# Minibinder design against a SAM-dependent chlorinase/fluorinase

The target was a SAM-dependent chlorinase/fluorinase from Desulfovibrionales.

Target sequence: MGSGQAPALVVKHVMRAVIVLLTDFGHLDPYTGQMKGVLLREAPDARIVDLCHEVEAHNILQAGFLLQASYQHFPPQSIFLGVVDPGVGSSRSIVLAERENQLFLAPDNGLLSFLIDEPVSWWRIDAQAYAAGNTFHGRDIFAPIAARLALGAAPQAFGSRIGPDMIMRRDFIWAEIGNRAIDCTVLHVDRFGNCLLNLRAENFPALPRTWALDDGRSVVTTATYADLAPGQIGLLAGSQGVLELAVNQGDCARTLGLCPGRNIRLTQKDIPHQ

Starting minibinder: MSEDDRFVLTVLNSASIRMIEAAKKGDKKEYRRLLRKFRKTMKEAKDPKEVMRELRRFVRAWLKRKGL

Folding the sequences together gives this model.
């Protein structure tokens, strides 16, 4: 911020950078607040958006899903900080991705795997250029870099260009389908108890109508919540681009004992021919 | 479409996407594995013509969405 005086005569309208935060820090402790403090000190005109801080601790799959489901809803030049790092304090690299006009800053732990097969530019961050000996990389490394990006610094100022083959791919297992069953994983549970699954809705336009869970409970494929009877379990396309399990007038996750990372099997039920 | 053929189509749709992705990565082992699964699953179809018609429609739409 060592710039001289702003011109008094003409001020161009400049889009405020949007900095979007995704962490597993929660809201109980001051960690997200400290990150925001650094962001505001270094880039006072940036708009800070809390995407989610309630990622289950160390859950890279959930974090990657939430970011993948969200980034297209943000304006150009948005900067996404994904700080979910089970290997904090290790020698793990920090990576920066540029997709079109958006930037993504995250540990190289698989969080950005959804970008590897996209037309994306990648940089490995030279983290040694930042505060040494600290125990909170979110505040002391990620936030300062994001602030400088928000002020217009180019990605190459922070590190070396690398190819996508240098990025850790944590291959999130998309559902296996076979033997009249789908083995899938809960990626996220929303506040209503709906269980978002590792099944892209666009990939499954013609699902069977009736399924059984391993405990024998029935699941019905449906287009909308309104088609379910009270207490009935449905499988449907939700607003996040994936299939979800839901209970009409109930909490699906609580009813089924599900949480992010839990595996489930949906087995096709036989139905009589008409 | 019968419920049996809905399941067949579900498997074939998934296998087809994964085969396209494997081909893009040059992963020949995965491609061949998926092709074997595809062929086995297609033999289970009650109405192969309807299943293949719906599969082609799905793959065409998917490729369009991915800019391929």
């Amino acid at each position: 911020m060592g710039s001289g005086q702003a011109p008094a005569l003409v001020v161009k309208h400049v889009m405020r950078a949007v900095i979007v935060l995704l962490t597993d820090f929660g809201h109980l402790d001051p960690y997200t607040g400290q990150m925001k403090g650094v962001l505001l000190r270094e880039a006072p005109d940036a708009r800070i958006v809390d995407l989610c801080h309630e990622v289950e601790a160390h859950n890279i799959l959930q974090a990657g899903f939430l970011l993948q489901a969200s980034y297209q809803h943000f304006p150009p030049q948005s900067i996404f900080l994904g700080v979910v790092d089970p290997g904090v304090g290790s020698s793990r690299s920090i990576v920066l991705a540029e997709r079109e006009n958006q930037l993504f800053l995250a540990p190289d732990n698989g969080l950005l795997s959804f970008l590897i097969d996209e037309p994306v530019s990648w940089w490995r961050i030279d983290a040694q250029a930042y505060a040494a000996g600290n125990t909170f990389h979110g505040r002391d490394i990620f936030a300062p870099i994001a602030a400088r990006l928000a002020l217009g610094a180019a990605p190459q100022a922070f590190g070396s260009r690398i190819g996508p083959d240098m990025i850790m791919r944590r291959d999130f297992i998309w559902a296996e389908i076979g033997n009249r069953a789908i083995d899938c994983t809960v990626l996220h549970v929303d506040r209503f108890g709906n269980c978002l699954l590792n099944l892209r809705a666009e990939n499954f336009p013609a699902l069977p109508r009736t399924w059984a869970l391993d405990d024998g409970r029935s699941v019905v494929t449906t287009a909308t919540y309104a088609d379910l009877a009270p207490g009935q379990i449905g499988l449907l396309a939700g607003s996040q681009g994936v299939l979800e399990l839901a209970v009409n007038q109930g909490d699906c996750a609580r009813t089924l004992g599900l949480c992010p990372g839990r595996n489930i099997r949906l087995t096709q039920k036989d139905i009589p021919h008409q | 479409m019968s419920e049996d053929d809905r399941f067949v189509l579900t498997v074939l749709n998934s296998a087809s996407i994964r085969m396209i992705e494997a081909a893009k990565k040059g992963d020949k082992k995965e491609y061949r594995r998926l092709l074997r699964k595809f062929r086995k699953t297609m033999k289970e179809a009650k109405d192969p013509k309807e299943v293949m018609r719906e599969l082609r429609r799905f793959v065409r739409a998917w490729l369009k969405r991915k800019g391929l």

All structures and binding effects described here were computed by a prediction model, not measured in a laboratory.

## 1. Arginine in place of Glu3

Glu3, in the binder's first helix, formed a salt bridge with the target's Arg209, packed against Ile271 and made hydrogen bonds involving the Arg209 backbone and Gln268. With arginine, the modelled interaction became much weaker than in the starting design. No reliable pose emerged, possibly because a positive charge now faced Arg209.

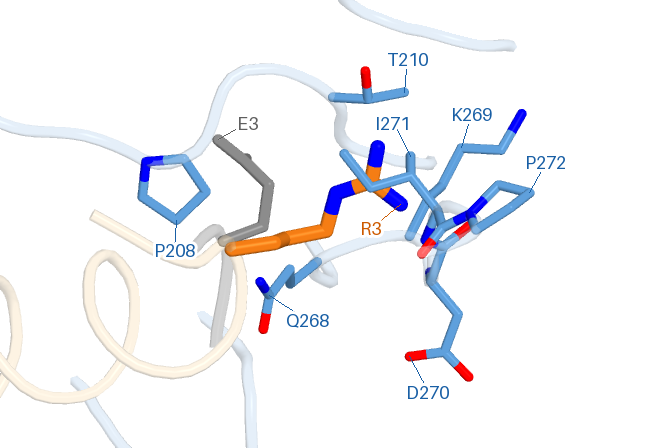
Arginine (orange) in place of Glu3 (gray), laid onto the earlier pose, with target residues including Pro208, Gln268 and Ile271 in blue. Dashes in these pictures mark polar contacts in a single prediction; the discussion ignores those that don't recur across predictions.

## 2. Lysine in place of Glu3

This variant put a different base where the binder's glutamate paired with the target's Arg209. Again the modelled interaction weakened sharply. The complex could not be placed with confidence, consistent with a need for the acidic side chain.

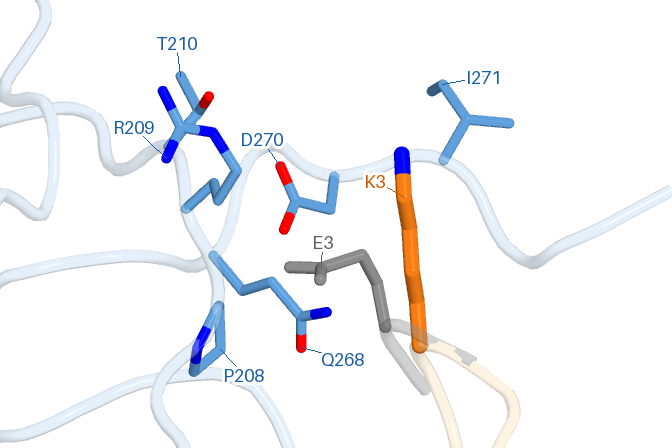
Lysine in place of Glu3, near the target's Arg209, Gln268 and Ile271.

## 3. Lysine in place of Ser14

Ser14, midway along the binder's first helix, rested against the target's Phe204. Lysine left the modelled interaction far weaker. Without a dependable pose the cause was uncertain, but a long, positive side chain may not have fitted here.

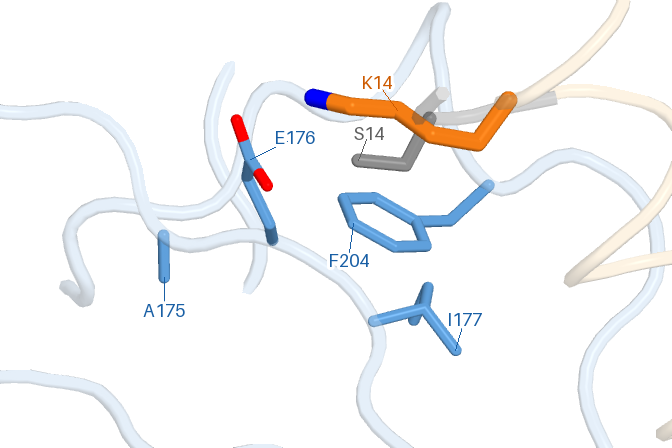
Lysine in place of Ser14, near the target's Glu176, Ile177 and Phe204.

## 4. Histidine in place of Lys66

Lys66, in the binder's third helix, made a salt bridge with the target's Glu202. The modelled interaction grew stronger, and this variant became the best design so far. His66 hydrogen-bonded to Glu202, while the binder's Arg18 gained hydrogen bonds to the target backbone at Trp174 and Ala175. The compact ring may have let the binder settle more closely.

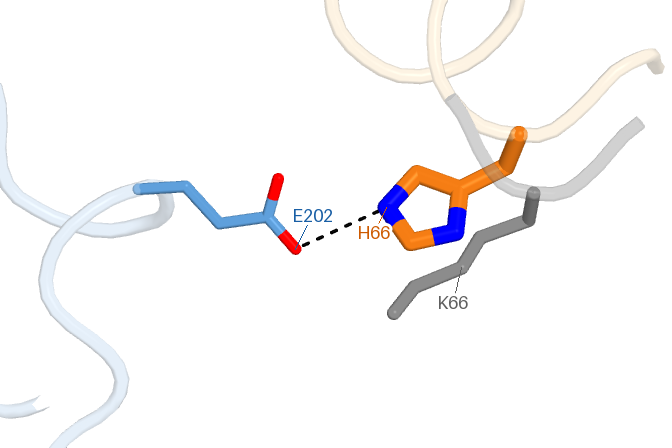
Histidine in place of Lys66, beside the target's Glu202.

## 5. Methionine in place of Arg6

The binder's Arg6 lay against the target's Leu207 and Pro208, near the like-charged Arg209. Relative to the His66 design, the modelled interaction hardly changed, so arginine stayed. Methionine kept the packing and reached the target's Ala206, suggesting that a flexible chain mattered more than its charge.

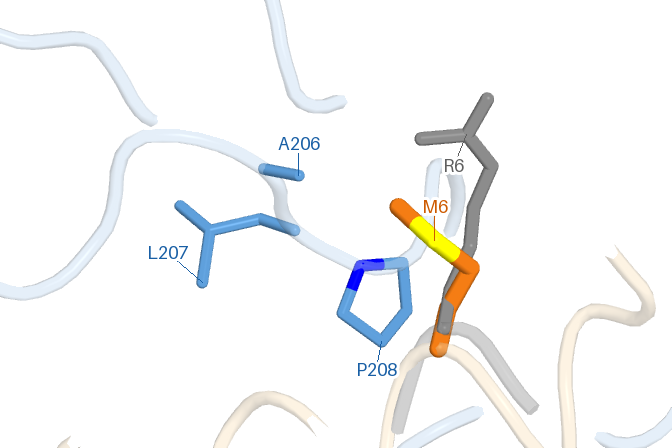
Methionine in place of Arg6, beside the target's Ala206, Leu207 and Pro208.

## 6. Tyrosine in place of Lys25

In the best design so far, the binder's Lys25 only grazed the target's Asp117. The substitution weakened the modelled interaction. Tyrosine packed on Asp117 and hydrogen-bonded to its backbone, so the contacts did not explain the decline, though losing a positive charge near an acid may have contributed.

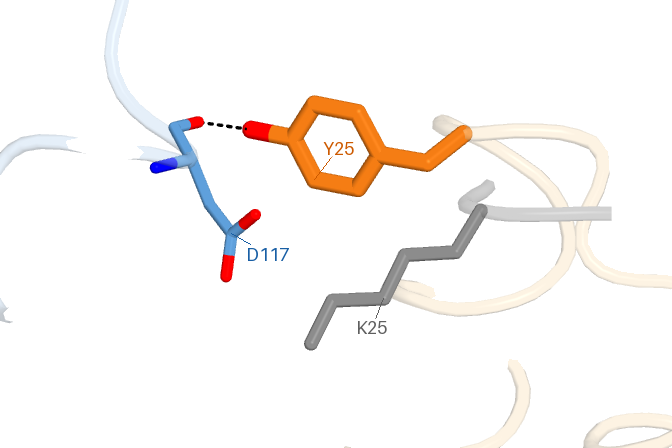
Tyrosine in place of Lys25, beside the target's Asp117.

## 7. Serine in place of Asp4

The binder's Asp4 formed a salt bridge with the target's Arg180. The modelled interaction was about as strong with serine, which was not carried forward. Serine merely brushed the target's Gln268, so the lost bridge apparently contributed little.

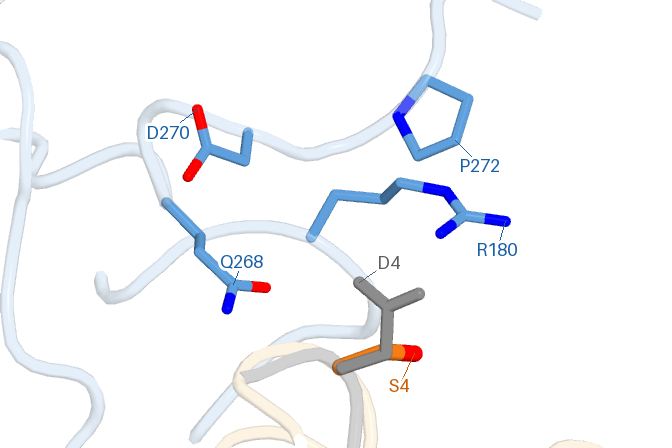
Serine in place of Asp4, near the target's Arg180 and Gln268.

## 8. Tyrosine in place of His66

The binder's His66 hydrogen-bonded to the target's Glu202. A much weaker modelled interaction followed the substitution. Tyrosine also bonded to Glu202 and packed against it, but the binder's Trp62 lost a hydrogen bond to the target's Asn203. The larger ring may have disturbed the seating of the third helix.

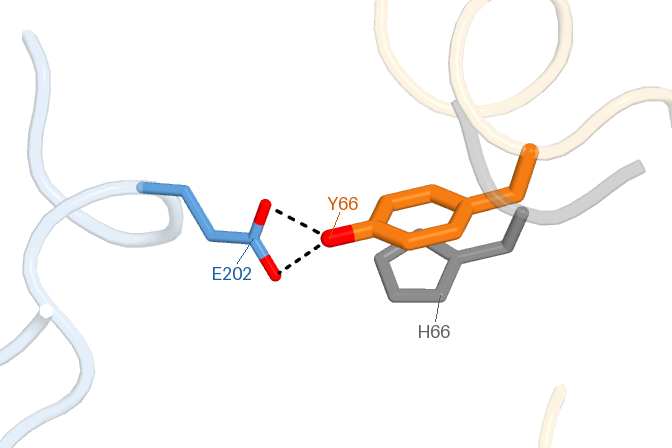
Tyrosine in place of His66, beside the target's Glu202.

## 9. Glycine in place of Phe58

Phe58, in the binder's third helix, covered the target's Asn203 and Pro205. The modelled interaction lost much of its strength. Glycine made no lasting contact, and the binder's Trp62 let go of Asn203. The binder's Asn13 reached both uncovered residues, but probably could not replace an aromatic surface, and glycine may also have loosened the helix.

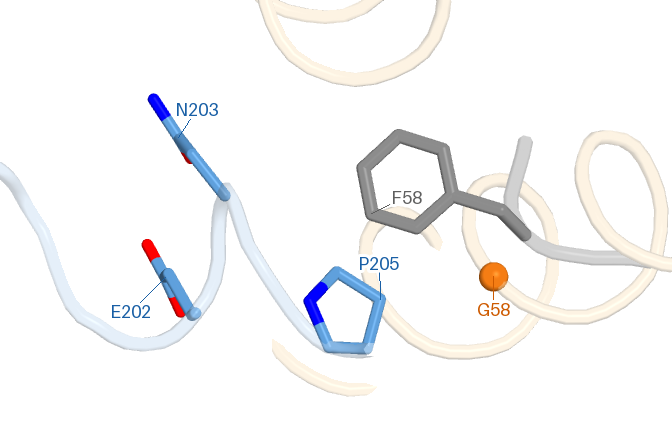
Glycine in place of Phe58, near the target's Asn203 and Pro205.

## 10. Tryptophan in place of Arg6

The binder's Arg6 still packed along the target's Leu207 and Pro208. Tryptophan made the modelled interaction far weaker. No trustworthy pose was found. Since methionine had been tolerated, rigid bulk was a likelier cause than lost charge.

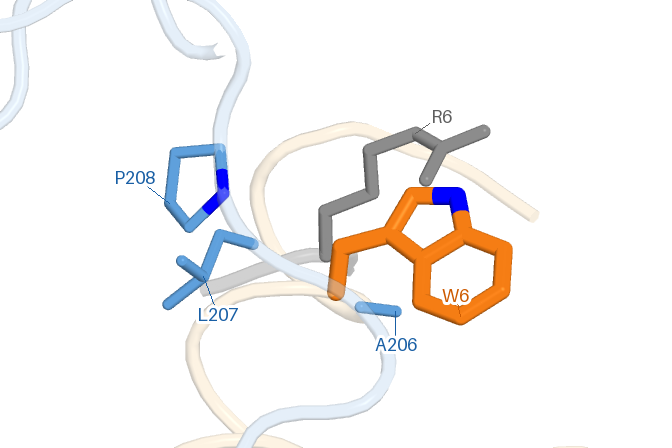
Tryptophan in place of Arg6, near the target's Ala206, Leu207 and Pro208.

## 11. Leucine in place of Glu3

This substitution made the binder's partner for the target's Arg209 nonpolar. The modelled interaction weakened greatly. The pose was again uncertain, and because leucine is uncharged, repulsion alone could not explain the results at this position. Glutamate's own polar contacts probably mattered.

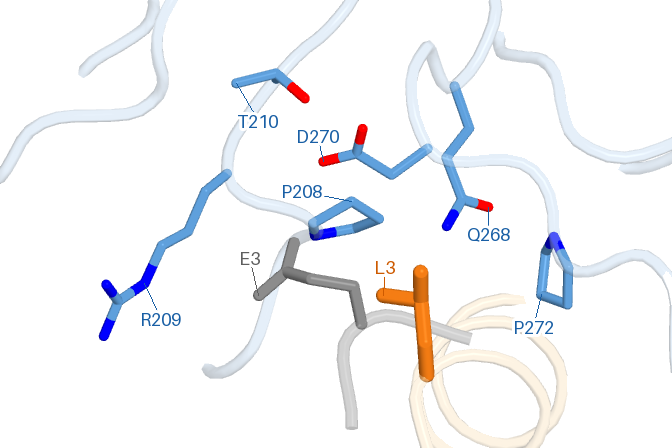
Leucine in place of Glu3, near the target's Pro208, Arg209 and Gln268.

## 12. Histidine in place of Phe7

The binder's Phe7 nestled among the target's Ile177, Gly178, Arg180, Ala181, Pro208, Trp211 and Gln268. With histidine, the modelled interaction was considerably weaker. The new ring hydrogen-bonded to the backbone of Gly178 and Arg180 but no longer packed on Ile177, Ala181 or Trp211. Polar bonds seemed a poor exchange for filling this largely hydrophobic pocket.

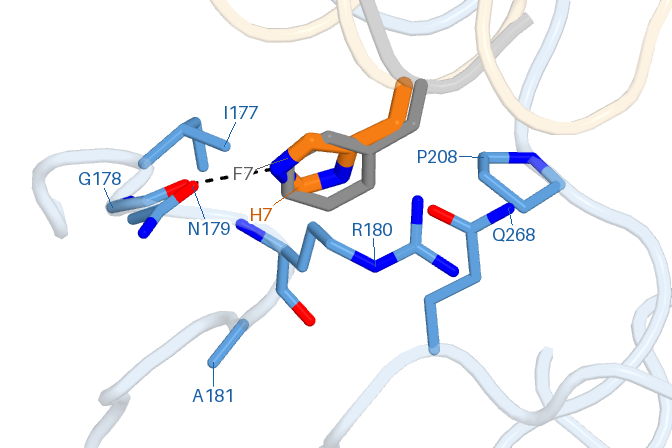
Histidine in place of Phe7, among the target's Ile177, Gly178, Arg180, Ala181 and Pro208.

## 13. Aspartate in place of Ser14

The binder's Ser14 still touched the target's Phe204. Aspartate strengthened the modelled interaction and joined His66 in the best design so far. It packed against the target's Ile177 and hydrogen-bonded to its backbone. A short hydrogen-bond acceptor apparently suited this spot, where lysine had not.

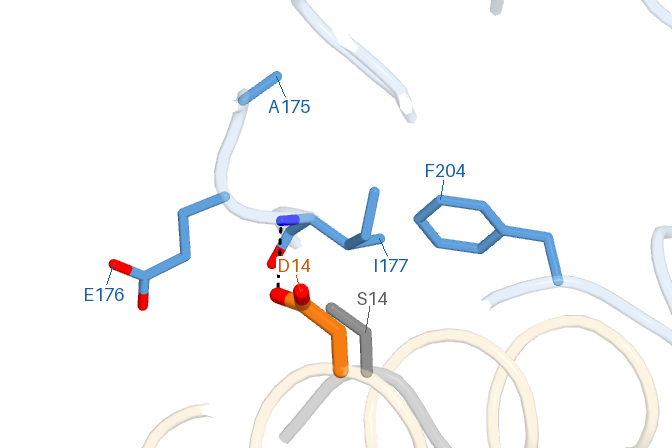
Aspartate in place of Ser14, near the target's Ile177 and Phe204.

## 14. Phenylalanine in place of Lys37

Lys37, in the binder's second helix, formed a salt bridge with the target's Glu176 and a hydrogen bond to its Ile177 backbone. Against the Asp14 design, the modelled interaction became much weaker. Phenylalanine only skimmed that loop, and the binder's Thr10 and Asp14 lost their hold on Ile177. New contacts elsewhere apparently could not replace the lysine's polar anchoring.

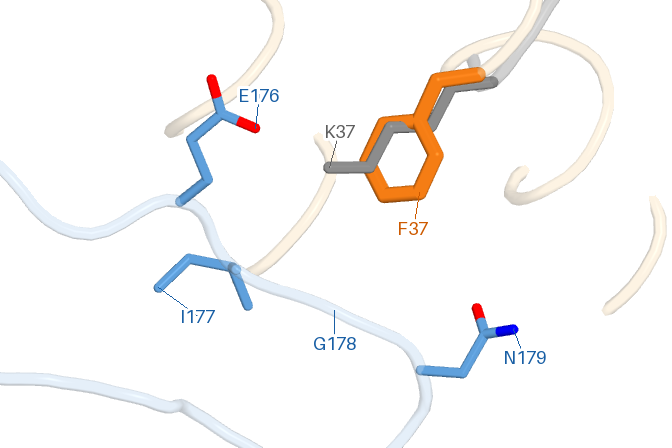
Phenylalanine in place of Lys37, near the target's Glu176, Ile177 and Gly178.

## 15. Methionine in place of Arg6

This substitution returned with Asp14 present and the binder's Arg6 still against the target's Leu207 and Pro208. The modelled interaction held roughly steady, and arginine was retained. Methionine again added the target's Ala206. The binder's Thr10 and Asn13 gained backbone hydrogen bonds to the target, perhaps offsetting the loss of the Glu3 salt bridge and of Asp14's contacts with the target's Ile177.

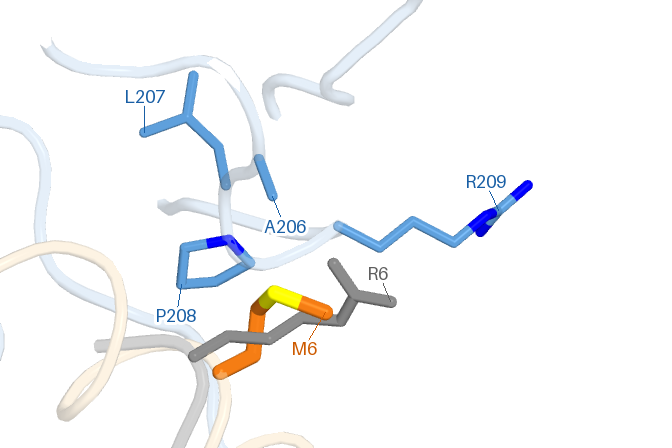
Methionine in place of Arg6, near the target's Ala206, Leu207, Pro208 and Arg209.

## 16. Serine in place of Thr10

The binder's Thr10 packed against the target's Ile177 and Phe204. The modelled interaction got stronger, and serine was kept. It touched the target only lightly, while the binder's Asp14 moved from Ile177 to pack on Phe204 and hydrogen-bond to Asn203, which Trp62 released. The binder's Asp4 also packed on the target's Arg180. Removing a methyl group may have let the first helix reseat.

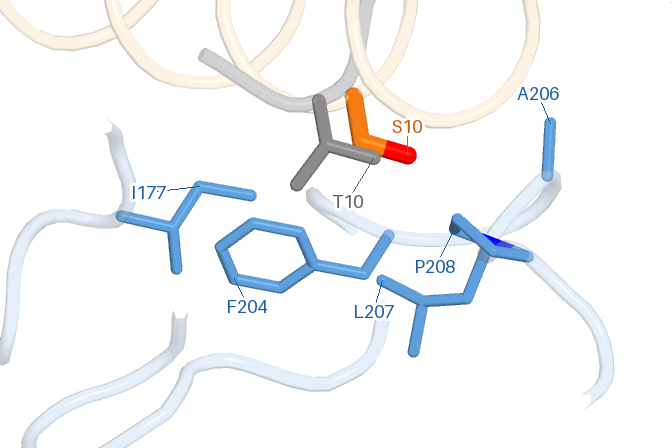
Serine in place of Thr10, near the target's Ile177, Phe204 and Pro208.

## The resulting design and what the target favors

The best design overall carried Ser10, Asp14 and His66. Its interface was predicted with confidence, and its modelled interaction was far stronger than at the start.

Final sequence: MSEDDRFVLSVLNDASIRMIEAAKKGDKKEYRRLLRKFRKTMKEAKDPKEVMRELRRFVRAWLKRHGL

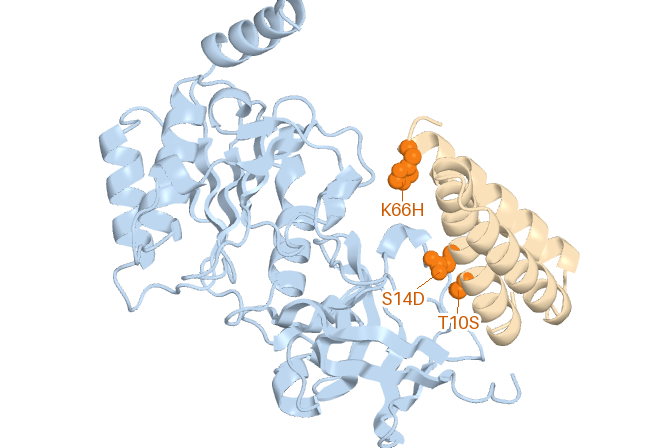
The final complex, with the target pale blue, the binder pale orange and the side chains that differ from the start as orange spheres.

The predictions favored phenylalanine at binder position 7, filling the pocket by the target's Ile177 and Trp211, and at 58, covering its Asn203 and Pro205. They also favored glutamate at 3 beside the target's Arg209, lysine at 37 against its Glu176, and lysine over tyrosine at 25 near its Asp117. Gains came from compact polar side chains: serine at 10, aspartate at 14 and histidine at 66, facing the target's Glu202. Position 4 tolerated serine, and position 6 methionine.

The predictions argued against basic or nonpolar residues at 3, a polar ring at 7, lysine at 14, glycine at 58, and large aromatic rings at 6, 37 or 66.